Nanobody edits against NODE_11

The target is a Pseudomonadota protein listed as NODE_11, whole genome shotgun sequence, and the chain shown may be one domain of it.

Target sequence: MKTTVVGLITPHFLRVIDLASQAEKGVQVDWHLRNEVAATVSSLAEQYNARELLTAYVHGLQAAAKDAGTHRKRYADMLGTAASLAAQEIERLD

Starting nanobody, numbered sequentially rather than by an antibody scheme: QVQLVETGGGLVQPGGSLRLSCTASGFTLGDYVTTWYRQAPGKQRELVAVIGISGSYTNYTDSVRGRFTISRDNTKNMVYLQMNSLKPEDTAVYYCNVFGGGSWGQGTQVTVSS

Modelled complex:
Amino acid sequence: MKTTVVGLITPHFLRVIDLASQAEKGVQVDWHLRNEVAATVSSLAEQYNARELLTAYVHGLQAAAKDAGTHRKRYADMLGTAASLAAQEIERLD
Amino acid sequence: QVQLVETGGGLVQPGGSLRLSCTASGFTLGDYVTTWYRQAPGKQRELVAVIGISGSYTNYTDSVRGRFTISRDNTKNMVYLQMNSLKPEDTAVYYCNVFGGGSWGQGTQVTVSS
């Protein structure tokens, strides 16, 4: 993956990671998660390679959720939810 | 081979109920956040309900909150969507998927009409 894809998605990915970490500590993050994903989709959809960027974003969230699943259930739940929210937007790019 | 199969759709009158089922072959559904989506004619596919890996976390799109209930039975490798107080606006093909990724199944048609 080219540095440009990683550079564009990393800030958005880290904000979701932070929200998922807060959820593991018992903080209610559902509103912030939806808003963060919506903002990410808006930003990445403006790029010429929006499908590639959103796909990488969703796949990264899926991988992190699976890696964390058995040890950090709320964290994994939030990452999986973010992936599901973002994935519906990939379908809308067609 | 990894597959998700949706069942339980049908034709019902407004105010009616249906229970949809999602099952997986080739993998364990209980390891994944599972999501129901729907796609109405002429519209884009939208998220309906999400259930966490243990089943204690759930969330819903606003238009179905209070009417639909997502649940899971990990011993049966199943996820369910109980749909009550159905409205014509709920007419769609319903899909289950893990993390909103990959291959979509054929879905199950729900039609709410008088």

Every structure and every effect on binding described here comes from computation, not from measurement.

The first mutant has leucine in place of Val33 in CDR1, glycine in place of Tyr57 in CDR2 and leucine in place of Gly100 in CDR3. Computed binding goes down sharply, so the starting design remains the running best. There, Val33 rests against target Asp77 and Gly80, while Tyr57 covers target Asp77 and Met78 and hydrogen-bonds to target Asp30. Glycine has no side chain to do that work, a plausible cost, but the mutant cannot be placed reliably.

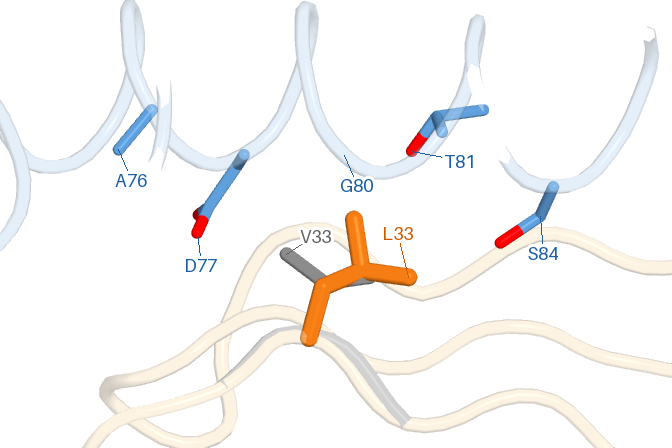
Leucine in place of Val33 is overlaid on the earlier pose near target Asp77 and Gly80, with the old side chain gray, the new one orange and target residues blue. Dashes in these pictures mark polar contacts in a single prediction; the text counts only contacts that most of the models share.

With serine in place of Thr35 in CDR1, glutamine in place of Asn59 in CDR2 and isoleucine in place of Gly100, computed binding goes up greatly. Ser35 keeps the hydrogen bond to target Ser84, though without threonine's packing, and the longer Gln59 still bonds to target Asp30. Ile100 only grazes target Gln62. These contacts do not explain so large a gain. All three edits carry forward into the running best.

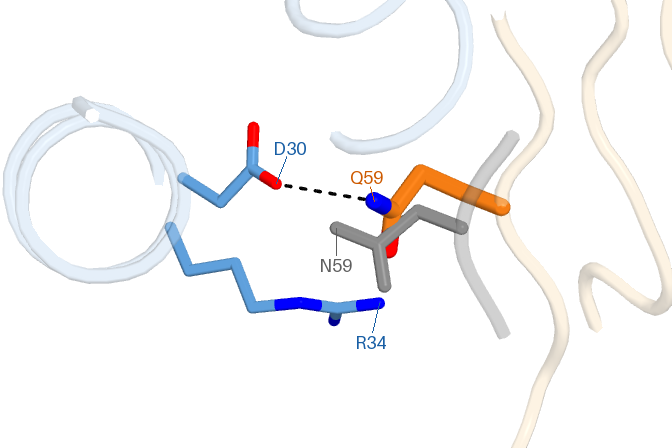
Glutamine in place of Asn59 is shown with target Asp30 and Arg34.

Tyrosine in place of Asp31 in CDR1, glutamine in place of Tyr57 and glutamate in place of Ile100 send computed binding far down. In the running best, Asp31 lies against target Lys66, a suitable neighbor for its negative charge. The mutant gives up both that charge and the ring over target Asp77 and Met78. Either might matter, but its own contacts are uncertain.

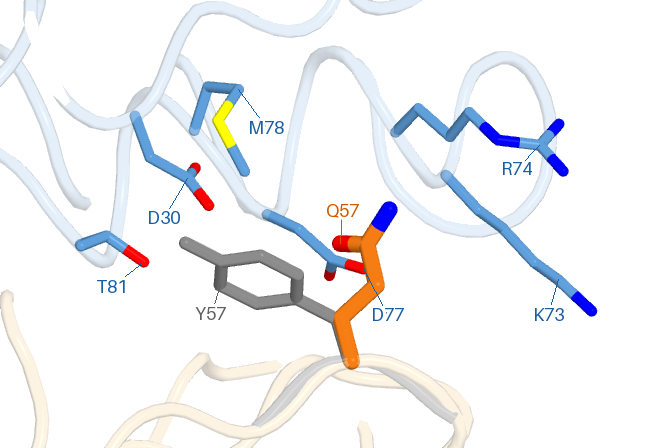
Glutamine in place of Tyr57 is overlaid on the earlier pose near target Asp30, Asp77 and Met78.

The next mutant combines tyrosine in place of Asp31, proline in place of Ile53 in CDR2 and lysine in place of Tyr57. Computed binding drops steeply, and no dependable complex emerges. Ile53 forms a backbone hydrogen bond to target Asp77, which proline, lacking an amide hydrogen, could disrupt. Losing the Tyr57 ring is another possible cause.

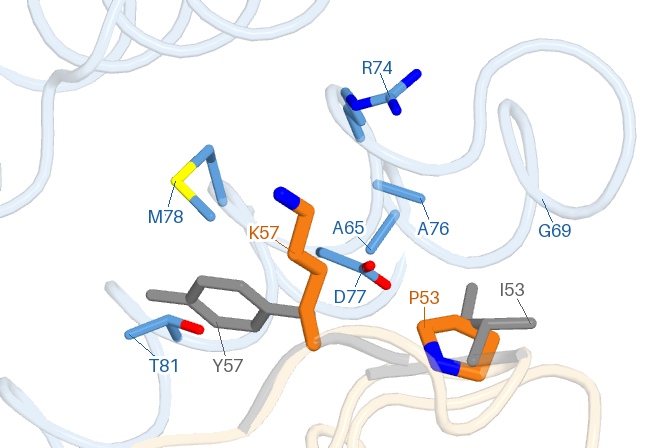
Lysine in place of Tyr57 and proline in place of Ile53 are overlaid on the earlier pose near target Arg74, Asp77 and Met78.

Glutamine in place of Asp31 comes with methionine in place of Gly52 in CDR2, and computed binding goes down a long way. Gly52 just brushes target Asp77, so there may be little room for a long side chain. The charge beside target Lys66 also disappears, and the mutant's placement is too uncertain to separate these explanations.

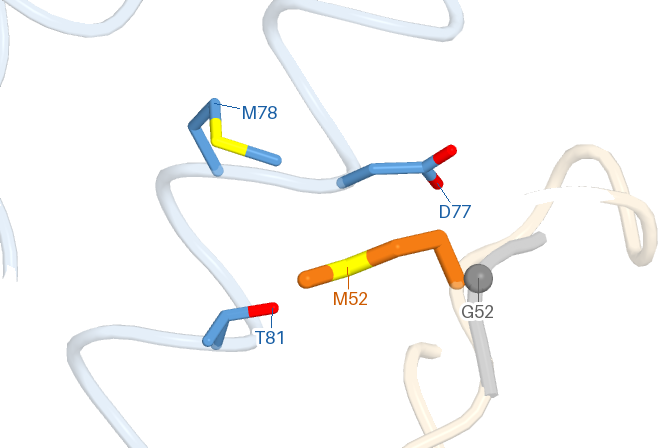
Methionine in place of Gly52 is overlaid on the earlier pose near target Asp77, Met78 and Thr81.

With methionine in place of Tyr32 in CDR1, glutamine in place of Tyr57 and isoleucine in place of Phe99 in CDR3, computed binding falls heavily. Before the edits, Tyr32 leans on target Gln62 and Lys66, and Phe99 on target Val58 and Ala87. Each CDR loses an aromatic ring, probably removing broad surfaces that suit the target's helices, although the new contacts cannot be established.

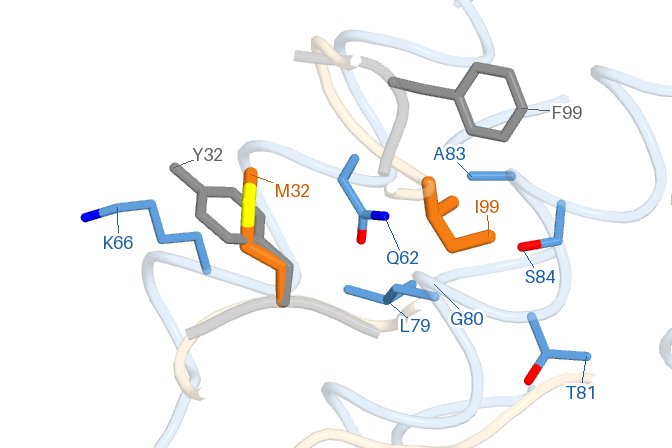
Isoleucine in place of Phe99 and methionine in place of Tyr32 are overlaid on the earlier pose near target Gln62, Lys66 and Ser84.

Lysine in place of Ile53 and aspartate in place of Ser54, both in CDR2, send computed binding up. Lys53 trades the backbone bond to target Asp77 for hydrogen bonds to the backbone of target Ala65 and Gly69, where a helix gives way to a loop and carbonyl oxygens can receive its ammonium group. Asp54 forms a salt bridge with target Lys73, which serine hardly reaches. Together these seem to outweigh the loss of Val33's packing against target Asp77 and Tyr57's bond to target Asp30. This mutant becomes the running best.

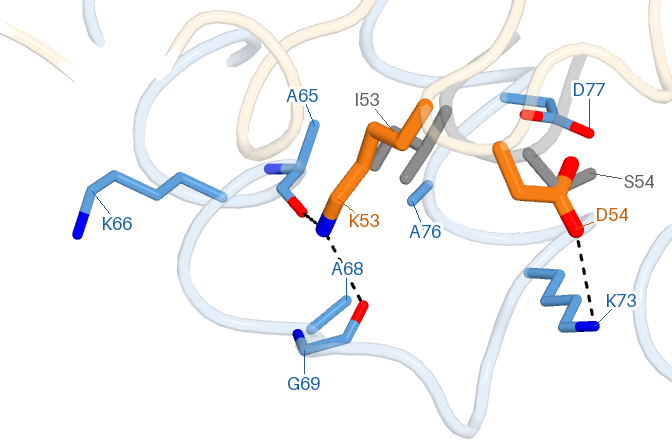
Lysine in place of Ile53 and aspartate in place of Ser54 are shown with target Ala65, Gly69, Lys73 and Asp77.

Another mutant carries glutamine in place of Asp54 and lysine in place of Val98 in CDR3. Computed binding goes far down. Neutral glutamine cannot keep the salt bridge to target Lys73, and a long, charged lysine may unsettle the stretch where Val98's backbone bonds to target Gln62. There is no trustworthy structure to confirm either idea.

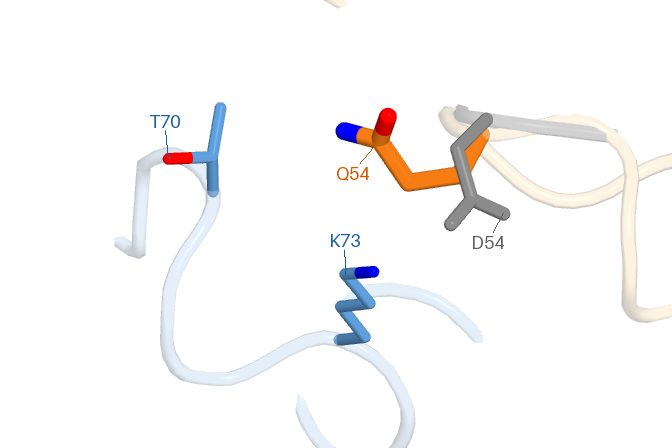
Glutamine in place of Asp54 is overlaid on the earlier pose near target Thr70 and Lys73.

Threonine in place of Ser35, glycine in place of Asp54 and serine in place of Tyr57 bring computed binding down sharply. Thr35 keeps the hydrogen bond to target Ser84 and regains packing there. Gly54, however, only skims target Lys73, and Ser57 retains target Asp77 while losing tyrosine's contact with target Arg74 and Met78. The reduced CDR2 contact is the likeliest explanation.

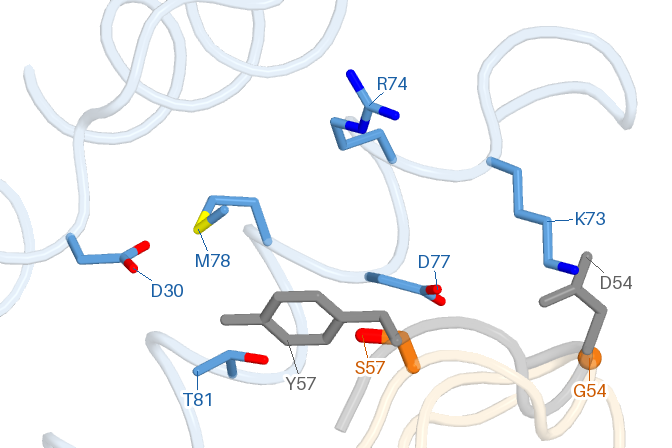
Serine in place of Tyr57 and glycine in place of Asp54 are shown with target Lys73, Arg74, Asp77 and Met78.

With alanine in place of Asp31 and leucine in place of Gly52, computed binding goes down greatly, leaving the binding mode unclear. Alanine offers target Lys66 less surface and no charge, while leucine adds bulk near target Asp77. This echoes the methionine result at position 52, but both mutants also alter Asp31, so crowding remains an inference.

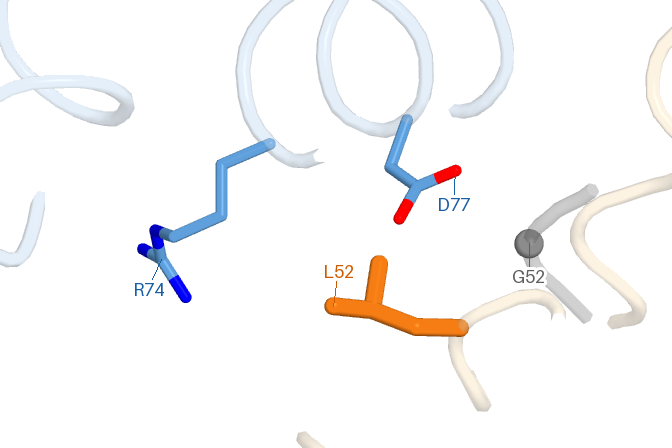
Leucine in place of Gly52 is shown with target Arg74 and Asp77.

Next come aspartate in place of Tyr32, asparagine in place of Ser35 and tyrosine in place of Lys53. Computed binding falls a long way, with no convincing fit to the target. The edits remove the ring against target Lys66, the small hydroxyl side chain bonded to target Ser84 and the ammonium group reaching target Ala65 and Gly69. Any of these could contribute.

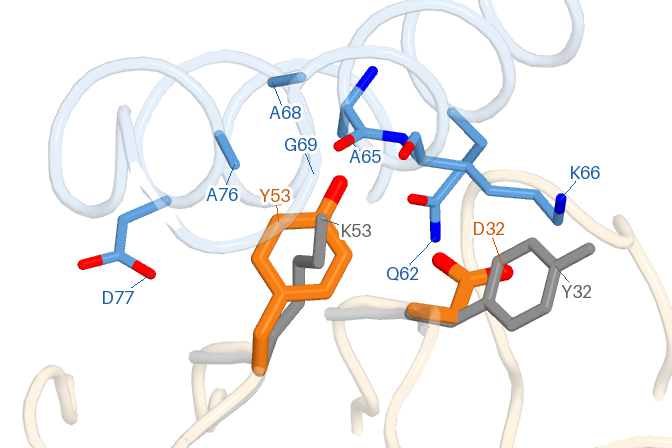
Tyrosine in place of Lys53 and aspartate in place of Tyr32 are overlaid on the earlier pose near target Ala65, Lys66 and Gly69.

Phenylalanine in place of both Val33 and Val98 takes computed binding steeply down. Both valines hydrogen-bond through their backbones to target Gln62, and Val33 also sits against target Gly80. Large rings may prevent this close approach, though the mutant's arrangement is unresolved. The earlier mutant with leucine at position 33 fits the same reading.

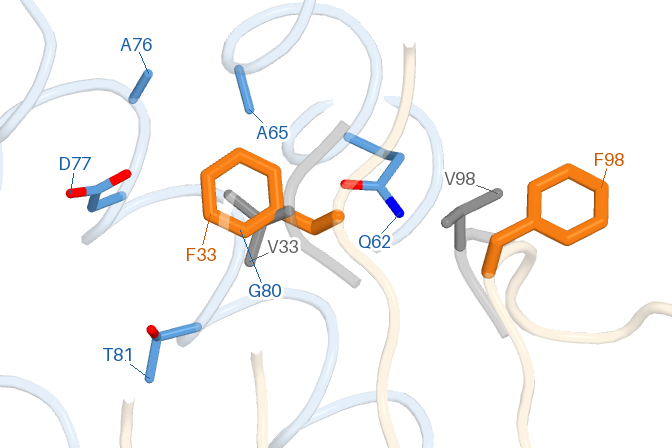
Phenylalanines in place of Val33 and Val98 are shown with target Gln62, Asp77 and Gly80.

For glutamate in place of Asp31, proline in place of Gly52 and lysine in place of Val98, the result is a large drop in computed binding. Glutamate preserves the charge that faces target Lys66, so suspicion falls more on rigid proline near target Asp77 or lysine near target Gln62. Without a reliable complex, this stays tentative.

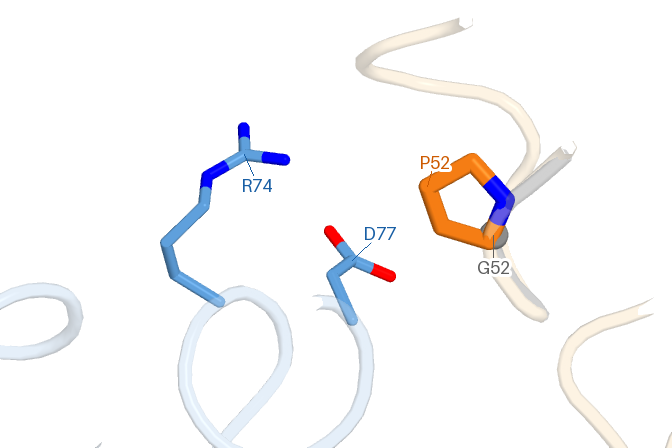
Proline in place of Gly52 is overlaid on the earlier pose near target Arg74 and Asp77.

A mutant confined to CDR1 has valine in place of Tyr32 and proline in place of Val33. Computed binding goes down heavily, and its position on the target is uncertain. Valine has less reach toward target Lys66, and proline may distort the backbone that bonds to target Gln62.

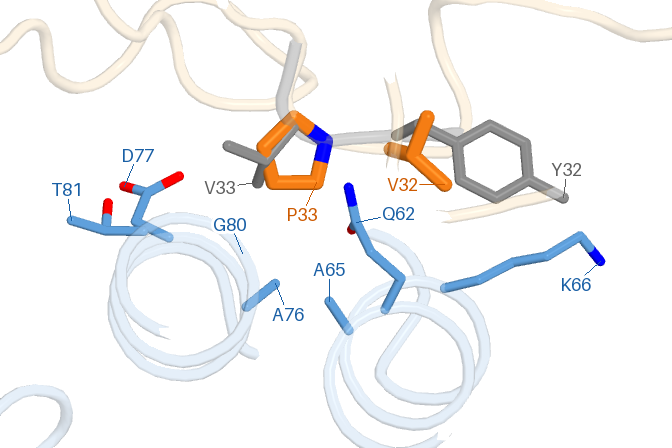
Proline in place of Val33 and valine in place of Tyr32 are overlaid on the earlier pose near target Gln62, Lys66 and Gly80.

Isoleucine in place of Val50, phenylalanine in place of Asp54 and asparagine in place of Ser56, all in CDR2, leave computed binding about level. Phe54 exchanges the salt bridge for packing against target Thr70 and Lys73, Ile50 settles against target Ser84, and Asn56 grazes target Asp77. Elsewhere, Tyr32 gains contact with target Gln62, and Val33 and Lys53 with target Asp77. In the framework, Gln44 loses its hydrogen bond to target Arg92, and Leu47 its packing against target Ser84 and Leu85. Gains and losses appear to cancel, and the running best is unchanged.

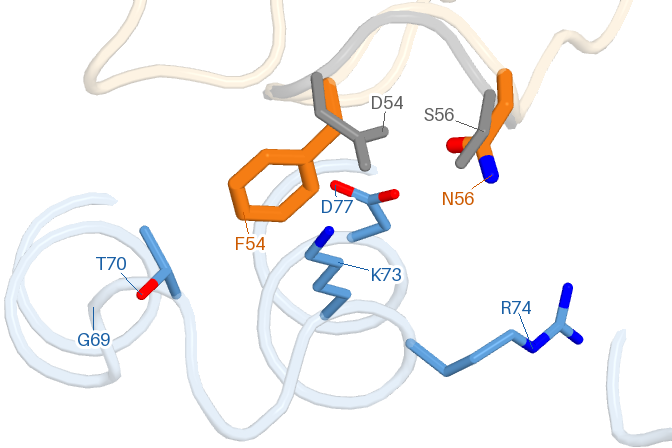
Phenylalanine in place of Asp54 and asparagine in place of Ser56 are shown with target Thr70, Lys73 and Asp77.

With threonine in place of Asp31, tyrosine in place of Lys53 and lysine in place of Tyr57, computed binding goes far down. Tyrosine is unlikely to reproduce lysine's bonds to the backbone of target Ala65 and Gly69, and Lys57 would bring a positive charge near target Arg74. Both readings rest on the running best, since the mutant has no settled placement.

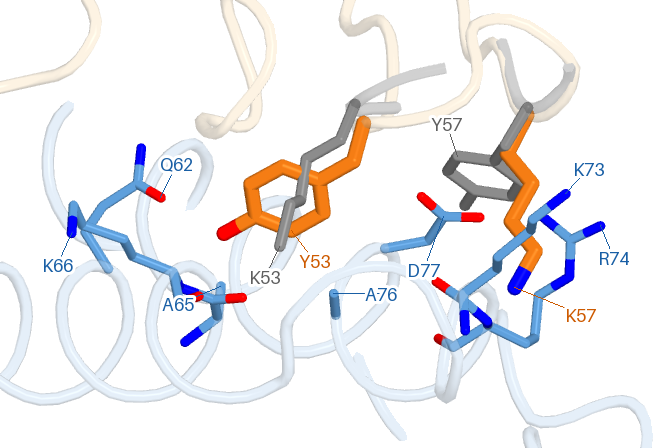
Tyrosine in place of Lys53 and lysine in place of Tyr57 are overlaid on the earlier pose near target Ala65, Arg74 and Asp77.

Serine in place of Asp31 is paired with phenylalanine in place of Tyr57. Computed binding goes down, though less than with the other replacements of Tyr57. Ser31 still meets target Lys66, and Phe57 holds target Asp77 and Met78 but not Arg74. Among other shifts, Lys53 loses its bond to target Gly69, and Leu47 its contact with target Leu85. Keeping the ring may limit the damage, with the missing hydroxyl or Asp31's charge possibly accounting for the decline.

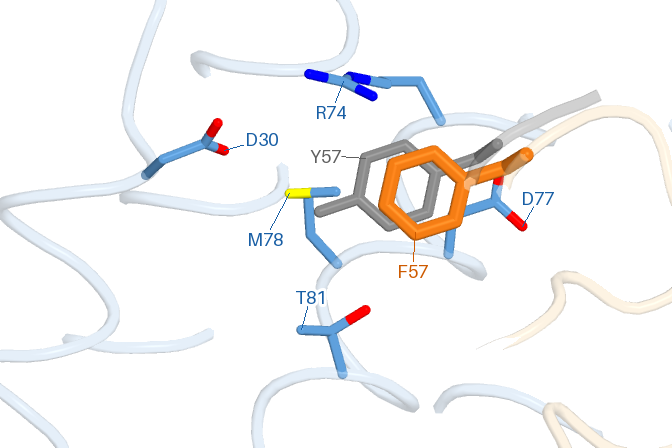
Phenylalanine in place of Tyr57 is shown with target Arg74, Asp77 and Met78.

Threonine in place of Tyr57 and asparagine in place of Gln59 drive computed binding sharply down, and the new contacts cannot be read reliably. Gln59 only brushes target Asp30 in the running best, whereas Tyr57 spans target Arg74, Asp77 and Met78. Shortening position 57 therefore seems the likelier cause.

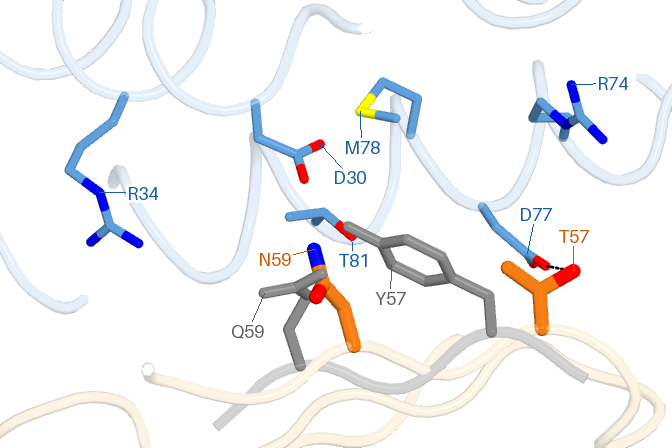
Threonine in place of Tyr57 and asparagine in place of Gln59 are shown with target Asp30, Arg74, Asp77 and Met78.

With glycine in place of both Tyr57 and Phe99, computed binding falls greatly, and no credible complex results. The edits strip away the rings covering target Met78 on one side and target Val58 and Ala87 on the other, and may also loosen both loops.

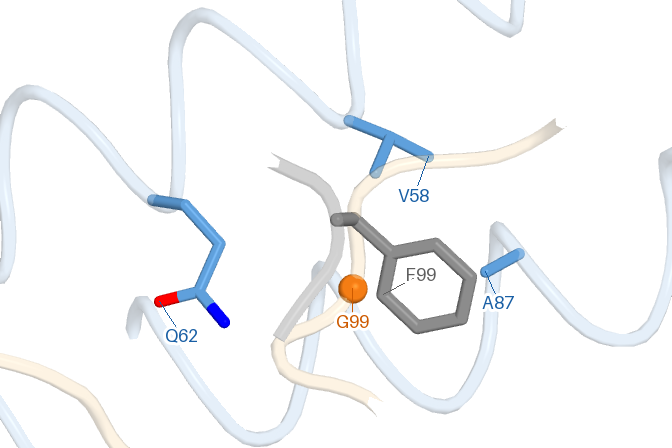
Glycine in place of Phe99 is overlaid on the earlier pose near target Val58, Gln62 and Ala87.

The best design overall is the seventh mutant, which differs from the start by Ser35, Lys53, Asp54, Gln59 and Ile100. Its computed binding is far above that of the starting design, and its interface is predicted with confidence.

Its sequence is: QVQLVETGGGLVQPGGSLRLSCTASGFTLGDYVTSWYRQAPGKQRELVAVIGKDGSYTQYTDSVRGRFTISRDNTKNMVYLQMNSLKPEDTAVYYCNVFIGGSWGQGTQVTVSS

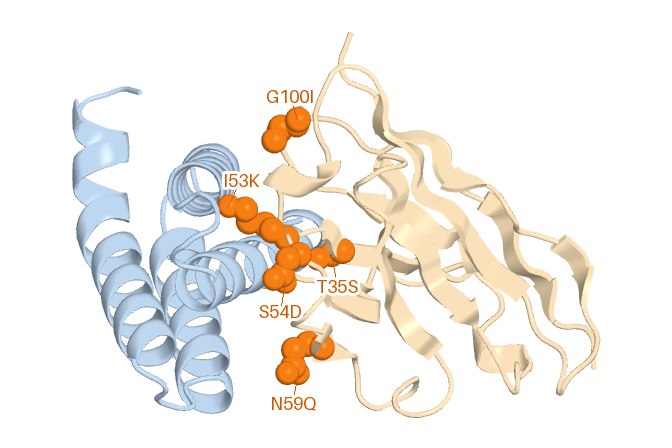
The whole final complex is shown with the target pale blue, the binder pale orange and the side chains that differ from the start as orange spheres.

The predictions favor a binder that lays aromatic rings against this target's helices: Tyr57 on target Arg74, Asp77 and Met78, Tyr32 on target Lys66, and Phe99 on target Val58 and Ala87. They also favor Lys53 reaching the backbone of target Ala65 and Gly69, together with Asp54 facing target Lys73, although phenylalanine at 54 does about as well alongside other CDR2 edits. Asp31 beside target Lys66 and a small hydroxyl side chain at 35 for target Ser84 belong to the same favored pattern. The framework contributes through Tyr37, Gln44, Arg45, Leu47 and Trp104 along the target from Ser84 to Arg92, but these positions are untested.

The predictions disfavor mutants that remove those rings, enlarge or stiffen Gly52 or Val33, put lysine or phenylalanine at 98, or leave position 54 with neither a negative charge nor a ring. Because every mutant combines edits, these preferences are inferred from patterns across mutants, and no single edit has an isolated effect on computed binding.